# Side-chain replacements in an antibody Fv against a Neisseria shayeganii bacteriophage protein

Target bacteriophage protein: MNEQALFGSVEEALTFAFHYSAEQSPRTPMTALAQGGAIGSGKGLHGVDGAAQAAMILNKLDALPKEQRWALTVRFGDVERECPCCGHPAKSNEWKDAVDGLSWCVELEGIPKQMRHAMIAKVLCRQPHNFRADCERYGLVLRTLNRQKNSLKTRLNALERKGLDEMRDILFDLLPNAA

Starting Fv: VH: EVQLVQSGAEVKKPGASVKVSCKASGYTFTEAFIYWVRQAPGQGLEWIGEIYTEYLHTNFNEKFKSRATLTVDTSTSTAYLELSSLRSEDTAVYYCARDFADTYWGQGTLVTVSS VL: DIQMTQSPSSLSASVGDRVTITCKASQNIGSNLAWFQQKPGKAPKGLIRSASTLQSGVPSRFSGSGSGTDFTLTISSLQPEDFATYYCQQESSNPITFGQGTKVEIK

Co-folded model of the target and the binder:
Amino acid sequence: MNEQALFGSVEEALTFAFHYSAEQSPRTPMTALAQGGAIGSGKGLHGVDGAAQAAMILNKLDALPKEQRWALTVRFGDVERECPCCGHPAKSNEWKDAVDGLSWCVELEGIPKQMRHAMIAKVLCRQPHNFRADCERYGLVLRTLNRQKNSLKTRLNALERKGLDEMRDILFDLLPNAA
Amino acid sequence: EVQLVQSGAEVKKPGASVKVSCKASGYTFTEAFIYWVRQAPGQGLEWIGEIYTEYLHTNFNEKFKSRATLTVDTSTSTAYLELSSLRSEDTAVYYCARDFADTYWGQGTLVTVSS
Amino acid sequence: DIQMTQSPSSLSASVGDRVTITCKASQNIGSNLAWFQQKPGKAPKGLIRSASTLQSGVPSRFSGSGSGTDFTLTISSLQPEDFATYYCQQESSNPITFGQGTKVEIK
């Protein structure tokens, strides 16, 4: 049993990793070590740097099968940072690439790319979206679209669950239910 | 595990109204179309209308639009069809159906309209 | 309104037979076609959606094909539980409309 788990759950660990990386800009291992951030992070961590911890978690995520990695990236990497062009909040390139990757893995006949992306975001990020106006614009049947979205939801939730199970095993030493 | 359980049979006189309930379980009630279909004795299926449970917008067969009302109660996961100004030709089994991904049907409610 | 015409209206068949039921739409509906089974005194049961996609829990002996205006439901090897009435349904435009039904009876 891990007497001093760093995270209460695998979901908490992933949330930490993505949010830390978004706020701190790309970091080198040397910069993270020099800061000693894990000791001073307020989490009560001993000998563990927050930047190093976030980088390790994201590195382990990269080893997952791509569809699982994409589902977790969309679910937990929904973090905005300032757009360098306009200063407005924007999603990361990694998040956008994950959404695009998932959109090609699902067969959504006759549905425009922008709507596919909105469906994936609605499912994995739990963001409300009313597709009635979109269906009118593109000549789509709303009942049929909703059925496709809900079938997609089943598949995406399964990918997320499987990815979480894999990451839970990988991050064994950081979680409270370590045997 | 998806279940749609409808209210019991009704006998009505011409000119009256009927309200049929459809209680859903085994899935998230929102994000689904609930639609209503009737089947007169020995006849085929006739679509009455639908309601989308997330945003509550409705569509009706024009034949019924002036007499039919579709509502939901999200706290009890129940949909309702109310049909007014009943006539003898409204005698039928009334079904609710849920269209989320697969289609599931309620057991039906016999409504008999006789003088 | 889109009219849906099924053929035949009824047929007699034996267990093990291959059964084919057709459905014709009065205008192009793409793949927006579903098939339902209904036994006497029972509610309809979904079989096929989007012309060819089997619903969860439906035996693989059922298959659907077609697009546009002409659609087919096939039962590859009829079983005792398959004696029922079969309906097609278009969902391309409102009002949603059904075929008149095809009754499959024991020979």
């Amino acid at each position: 049993m891990n007497e001093q788990a760093l995270f209460g759950s695998v979901e908490e660990a992933l949330t930490f990793a993505f949010h830390y990386s978004a706020e701190q800009s790309p970091r080198t291992p040397m910069t993270a070590l020099a800061q000693g951030g894990a000791i001073g992070s307020g989490k009560g961590l001993h000998g563990v740097d927050g930047a190093a911890q976030a980088a390790m978690i994201l590195n382990k995520l990269d080893a997952l099968p791509k569809e699982q990695r994409w589902a977790l990236t969309v679910r937990f990497g929904d973090v905005e940072r300032e757009c360098p062009c306009c200063g407005h909040p924007a999603k990361s390139n990694e998040w956008k690439d994950a959404v695009d990757g998932l959109s090609w893995c699902v067969e959504l006949e006759g549905i425009p790319k922008q709507m596919r992306h909105a469906m994936i975001a609605k499912v994995l990020c739990r963001q409300p979206h009313n597709f009635r106006a979109d269906c009118e614009r593109y000549g789509l049947v709303l009942r049929t679209l909703n059925r496709q979205k809900n079938s997609l939801k089943t598949r995406l939730n399964a990918l997320e669950r499987k990815g979480l199970d894999e990451m839970r095993d990988i991050l064994f030493d950081l979680l409270p239910n370590a045997a | 595990e998806v279940q749609l359980v409808q209210s019991g049979a009704e006998v009505k006189k011409p000119g009256a109204s009927v309200k049929v309930s459809c209680k859903a379980s085994g899935y998230t009630f929102t994000e689904a179309f609930i639609y209503w279909v009737r089947q007169a004795p020995g006849q085929g299926l006739e679509w009455i209308g639908e309601i989308y449970t997330e945003y509550l917008h409705t569509n009706f067969n024009e034949k019924f639009k002036s007499r039919a009302t579709l509502t939901v109660d999200t706290s009890t996961s129940t949909a309702y069809l109310e049909l007014s100004s009943l006539r003898s030709e409204d005698t039928a089994v009334y079904y609710c159906a849920r269209d989320f991904a697969d289609t599931y049907w309620g057991q039906g409610t016999l409504v008999t309209v006789s003088s | 309104d889109i009219q849906m015409t099924q053929s035949p209206s009824s047929l007699s068949a034996s267990v093990g037979d291959r059964v084919t039921i057709t459905c014709k739409a009065s205008q192009n509906i793409g793949s927006n076609l579903a098939w339902f089974q209904q036994k006497p005194g029972k509610a309809p049961k979904g079989l096929i959606r989007s012309a060819s996609t089997l619903q969860s829990g439906v035996p693989s002996r059922f298959s659907g094909s077609g697009s546009g205006t002409d659609f087919t439901l096939t039962i590859s090897s009829l079983q005792p539980e398959d004696f029922a009435t079969y309906y097609c349904q278009q969902e391309s435009s409102n009002p949603i409309t059904f075929g008149q039904g095809t009754k499959v009876e024991i020979k």

The target site was largely helical and basic. Arg143, Arg147, Lys149 and Lys153 lay among Leu142, Asn146, Asn150 and Ser151, joined by Lys122, Arg132 and a loop bearing His129 and Asn130. Numbering is sequential along each chain. All structures and binding effects were computed, not measured.

## 1. Heavy-chain Tyr35Met/Glu54Gln/Tyr55Asp

In CDR-H2, Glu54 formed a salt bridge with target Lys122, and Tyr55 rested against target His129 and Asn130. Tyr35 in CDR-H1 had no stable contact. Predicted binding deteriorated sharply versus the starting design. No reliable pose emerged, possibly because both CDR-H2 contacts were disturbed.

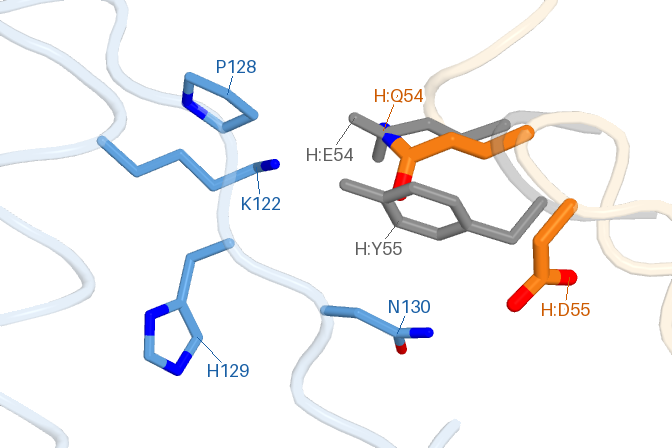
Heavy-chain Glu54Gln/Tyr55Asp overlaid on the earlier pose, with old side chains gray, new ones orange, and target Lys122, His129 and Asn130 blue. Throughout, dashed lines are the polar contacts of just the one model drawn; only those that persist from model to model count as bonds in the text.

## 2. Heavy-chain Phe33Leu/Tyr35Gln/Tyr55Gln

Besides the same two tyrosines, this round replaced CDR-H1 Phe33, which lay against target Leu142, Arg143 and Asn146. In silico, affinity fell greatly. The variant could not be placed confidently; lost aromatic packing was a plausible cause.

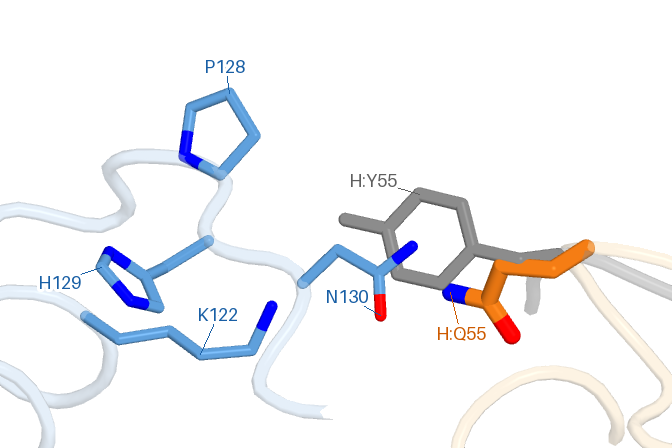
Heavy-chain Tyr55Gln overlaid on the earlier pose, near target His129 and Asn130.

## 3. Heavy-chain Glu31Leu/Phe100Asn

CDR-H1 Glu31 paired with target Lys149 and Lys153, and its backbone hydrogen-bonded to Asn146 and Asn150. CDR-H3 Phe100 met target Asn150 through packing and a backbone hydrogen bond. As a result of the replacements, predicted affinity decreased steeply. No dependable pose remained, perhaps reflecting leucine's inability to pair with lysines.

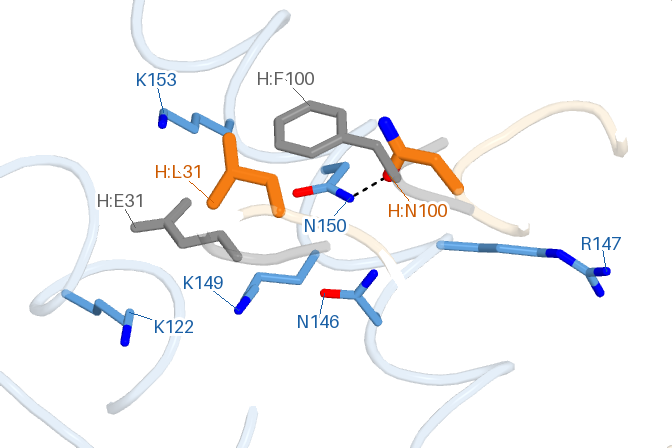
Heavy-chain Glu31Leu/Phe100Asn with target Lys149, Asn150 and Lys153.

## 4. Heavy-chain Phe100Tyr/Ala101Glu

In CDR-H3, Phe100 leaned on target Asn150, while Ala101 only grazed target Arg147, Asn150 and Ser151. Predicted binding improved over the start, making this variant the current lead. The tyrosine kept the old contacts, and the glutamate packed against Asn150 and Ser151, hydrogen-bonding to the latter's backbone. Its reach and charge may have helped, although neither replacement was tested alone.

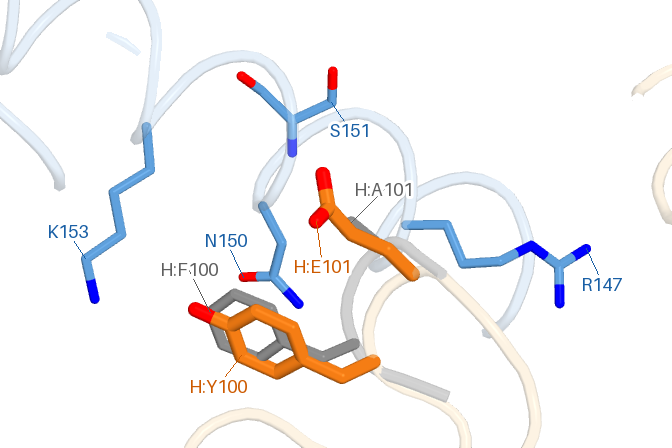
Heavy-chain Phe100Tyr/Ala101Glu with target Arg147, Asn150 and Ser151.

## 5. Heavy-chain His57Leu/Tyr100His

CDR-H2 His57 lay against target Arg132, and heavy-chain Tyr100 against target Asn150. In silico, the pair lowered affinity relative to the current lead. Both contacts persisted, and the new histidine added a hydrogen bond to Asn150. Heavy-chain Tyr55 traded packing against target His129 for a bond to the Phe131 backbone. These contacts did not explain the decline.

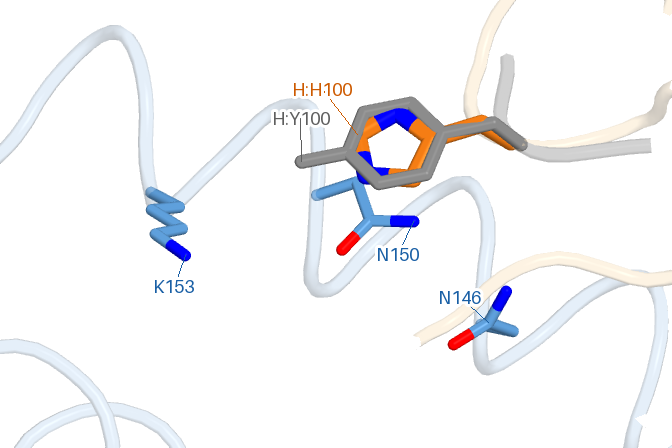
Heavy-chain Tyr100His with target Asn146, Asn150 and Lys153.

## 6. Heavy-chain Tyr52Ser/Tyr100His

CDR-H2 Tyr52 packed against and hydrogen-bonded to target Asn146; heavy-chain Tyr100 contacted target Asn150. With these replacements, predicted affinity decreased. Histidine again bonded to Asn150, but serine made no lasting contact. Heavy-chain Tyr55 shifted toward target Arg132 and Leu142, while heavy-chain Glu31 lost target Lys149 and heavy-chain Asp99 stopped packing against target Arg147. The interface may have loosened overall.

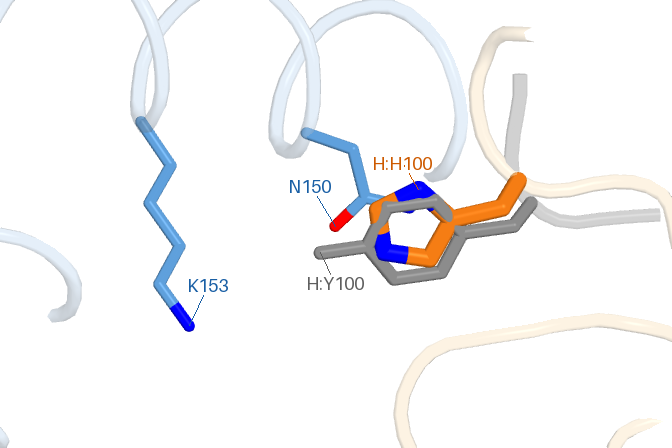
Heavy-chain Tyr100His with target Asn150 and Lys153.

## 7. Heavy-chain Glu54Asp/Asp99Ser

Heavy-chain Glu54 and CDR-H3 Asp99 formed salt bridges with target Lys122 and Arg147, respectively. Modelled binding deteriorated severely versus the current lead. The pose became uncertain, plausibly because shortening one acid and removing the other compromised those bridges.

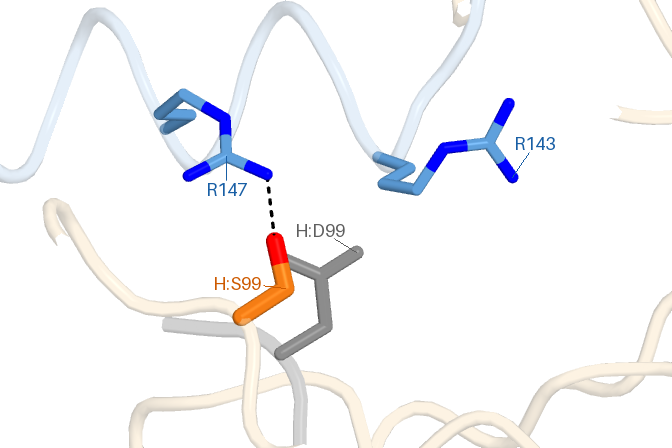
Heavy-chain Asp99Ser with target Arg143 and Arg147.

## 8. Heavy-chain Glu31Asp/Tyr100Gly

Heavy-chain Glu31 bridged target Lys149 and Lys153, and heavy-chain Tyr100 covered target Asn150. In silico, the shorter residues lowered affinity greatly. Backbone hydrogen bonds survived, but the aspartate reached only one lysine, Lys153, and glycine offered no packing. Lost side-chain contact or a more flexible CDR-H3 could have been responsible.

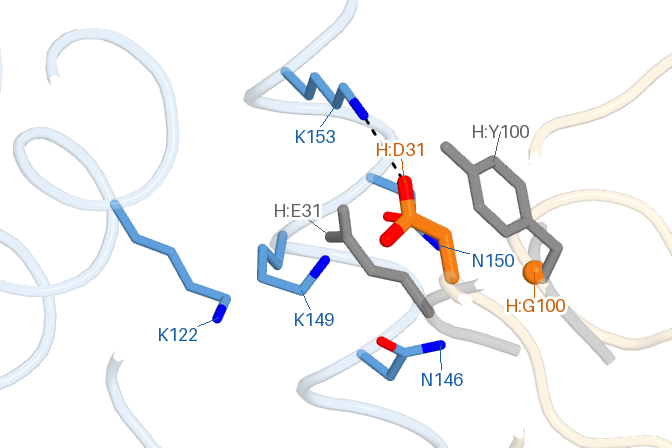
Heavy-chain Glu31Asp/Tyr100Gly with target Lys149, Asn150 and Lys153.

## 9. Heavy-chain Tyr52Leu/Glu101Ala

Heavy-chain Tyr52 and Glu101 hydrogen-bonded to target Asn146 and Ser151, respectively. Following their replacement, predicted affinity decreased sharply. Both new side chains merely brushed the target, and contacts elsewhere with target Thr144, Arg147 and Lys149 were lost. Removing two hydrogen bonds and a negative charge together probably suited this polar, basic surface poorly.

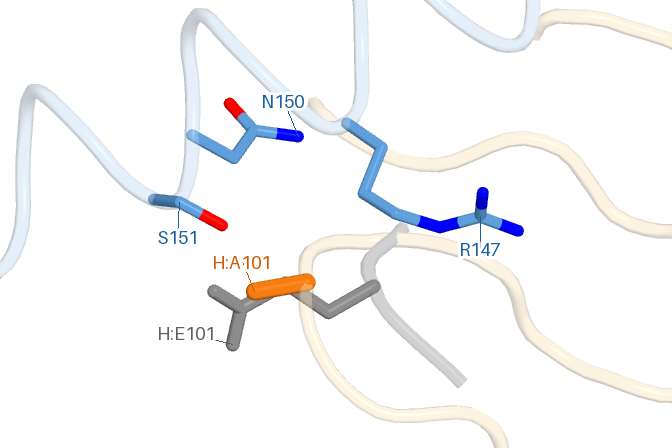
Heavy-chain Glu101Ala with target Arg147, Asn150 and Ser151.

## 10. Heavy-chain Tyr52Glu/Thr53Ile/Tyr100Asp

The two tyrosines engaged target Asn146 and Asn150, whereas CDR-H2 Thr53 had no stable partner. Predicted binding improved over the current lead, and this variant took its place.

The aspartate packed against and hydrogen-bonded to target Asn150, the glutamate only skimmed Leu142, and the isoleucine made no steady contact. Heavy-chain His57 gained a hydrogen bond to target Arg132, and light-chain Arg49 packed against target Arg147, although bonds to target Lys149 and Thr144 disappeared. Better charge complementarity was a likely reason, but no single replacement could be credited.

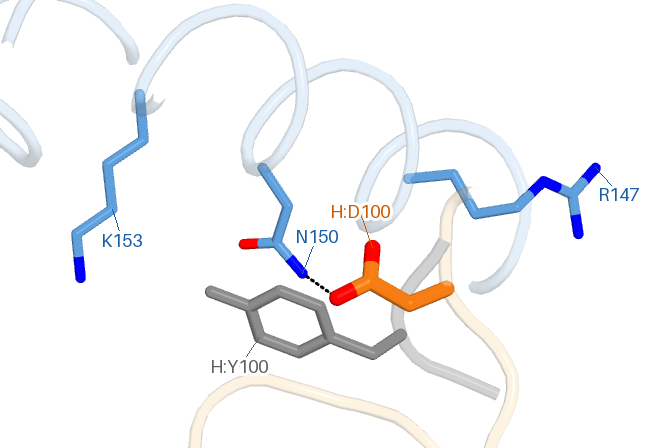
Heavy-chain Tyr100Asp with target Arg147, Asn150 and Lys153.

## 11. Heavy-chain Glu31Asn/Asp99His and light-chain Asn94Glu

Heavy-chain Glu31 and Asp99 paired with target Lys153 and Arg147, and CDR-L3 Asn94 hydrogen-bonded to target Arg143. In silico, affinity dropped far below that of the current lead. The asparagine kept only backbone bonds, the histidine hydrogen-bonded to Arg147, and the new glutamate paired with Arg143. One added salt bridge apparently could not offset two lost.

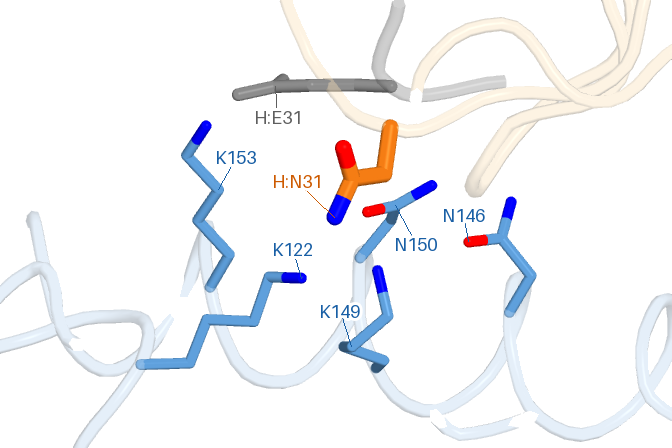
Heavy-chain Glu31Asn with target Asn146, Asn150 and Lys153.

## 12. Heavy-chain Glu52Val and light-chain Ile96Gln

Heavy-chain Glu52 lightly touched target Leu142, and CDR-L3 Ile96 rested on target Arg143. As a result of the pair, predicted affinity decreased greatly. No convincing pose was found. The loss of negative charge, of nonpolar packing, or of both may have mattered.

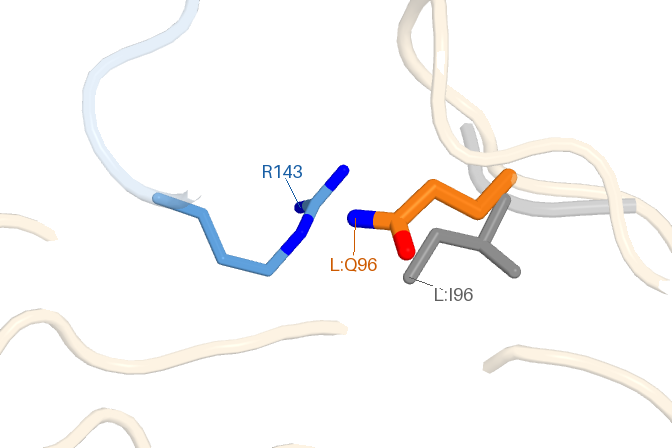
Light-chain Ile96Gln overlaid on the earlier pose, near target Arg143.

## 13. Heavy-chain Tyr55Asp and light-chain Glu91Asp

Heavy-chain Tyr55 lay on target His129 and Asn130, bonding to the His129 backbone; CDR-L3 Glu91 paired with target Arg147. Computed binding deteriorated steeply versus the current lead. Heavy-chain Asp55 left the loop and, like heavy-chain Glu52, paired with target Arg132. Light-chain Asp91 kept its bridge and added a backbone bond to target Arg143. The ring's loop contacts may have outweighed these gains, though the shorter light-chain acid could also have contributed.

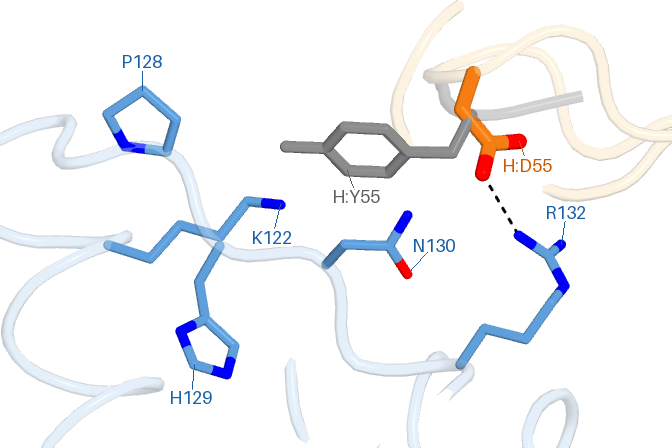
Heavy-chain Tyr55Asp with target His129, Asn130 and Arg132.

## 14. Heavy-chain Asp99Lys/Asp100Thr

In CDR-H3, Asp99 packed against target Arg143 and Arg147, pairing with the latter, and Asp100 bonded to target Asn150. With both replaced, predicted affinity decreased sharply. The complex could not be modelled confidently, consistent with repulsion between the lysine and the target's arginines.

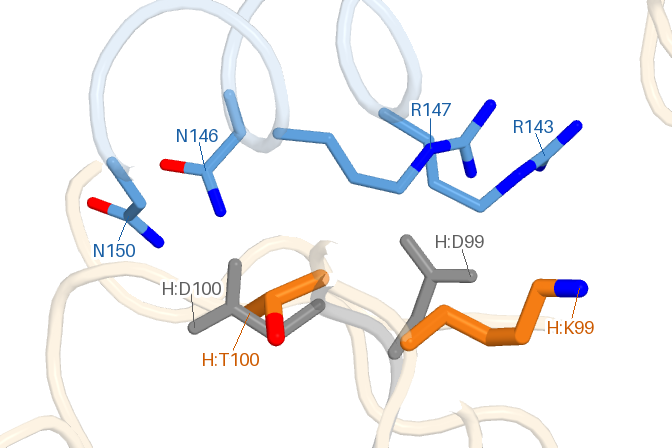
Heavy-chain Asp99Lys/Asp100Thr overlaid on the earlier pose, near target Arg143, Arg147 and Asn150.

## Final design and target preferences

The best design came from round 10: VH: EVQLVQSGAEVKKPGASVKVSCKASGYTFTEAFIYWVRQAPGQGLEWIGEIEIEYLHTNFNEKFKSRATLTVDTSTSTAYLELSSLRSEDTAVYYCARDDEDTYWGQGTLVTVSS VL: DIQMTQSPSSLSASVGDRVTITCKASQNIGSNLAWFQQKPGKAPKGLIRSASTLQSGVPSRFSGSGSGTDFTLTISSLQPEDFATYYCQQESSNPITFGQGTKVEIK

It carried heavy-chain Tyr52Glu/Thr53Ile/Phe100Asp/Ala101Glu and was predicted to bind far better than the start, with moderate confidence in its interface.

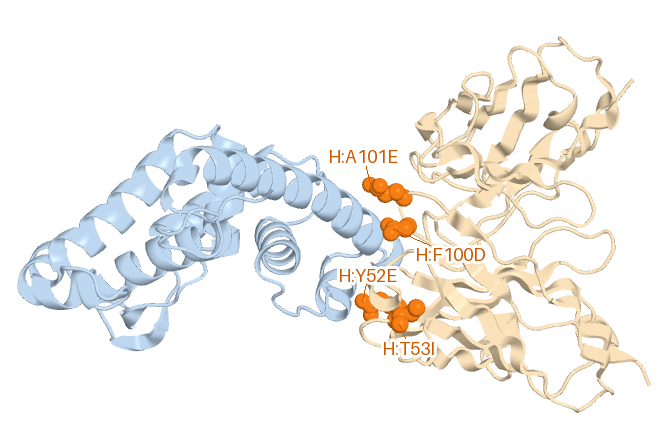
The final complex, with the target pale blue, the binder pale orange and side chains differing from the start as orange spheres.

The predictions favored acids facing the target's basic residues: heavy-chain Glu31, Glu50 and Glu54 opposite target Lys153, Arg143 and Lys122, and heavy-chain Asp99 with light-chain Glu91 opposite target Arg147. They also favored acids at heavy-chain 100 and 101, hydrogen-bonding to target Asn150 and Ser151, and possibly at heavy-chain 52. Packing came from the rings of heavy-chain Phe33, Tyr55 and His57 and from nonpolar light-chain Ile96.

Because replacements were always combined, and heavy-chain Glu50 was never varied, individual preferences remained inferences. The predictions disfavored neutralizing or shortening the paired acids, placing lysine at heavy-chain 99 or glycine at 100, and giving up the ring at heavy-chain 55, even for another salt bridge.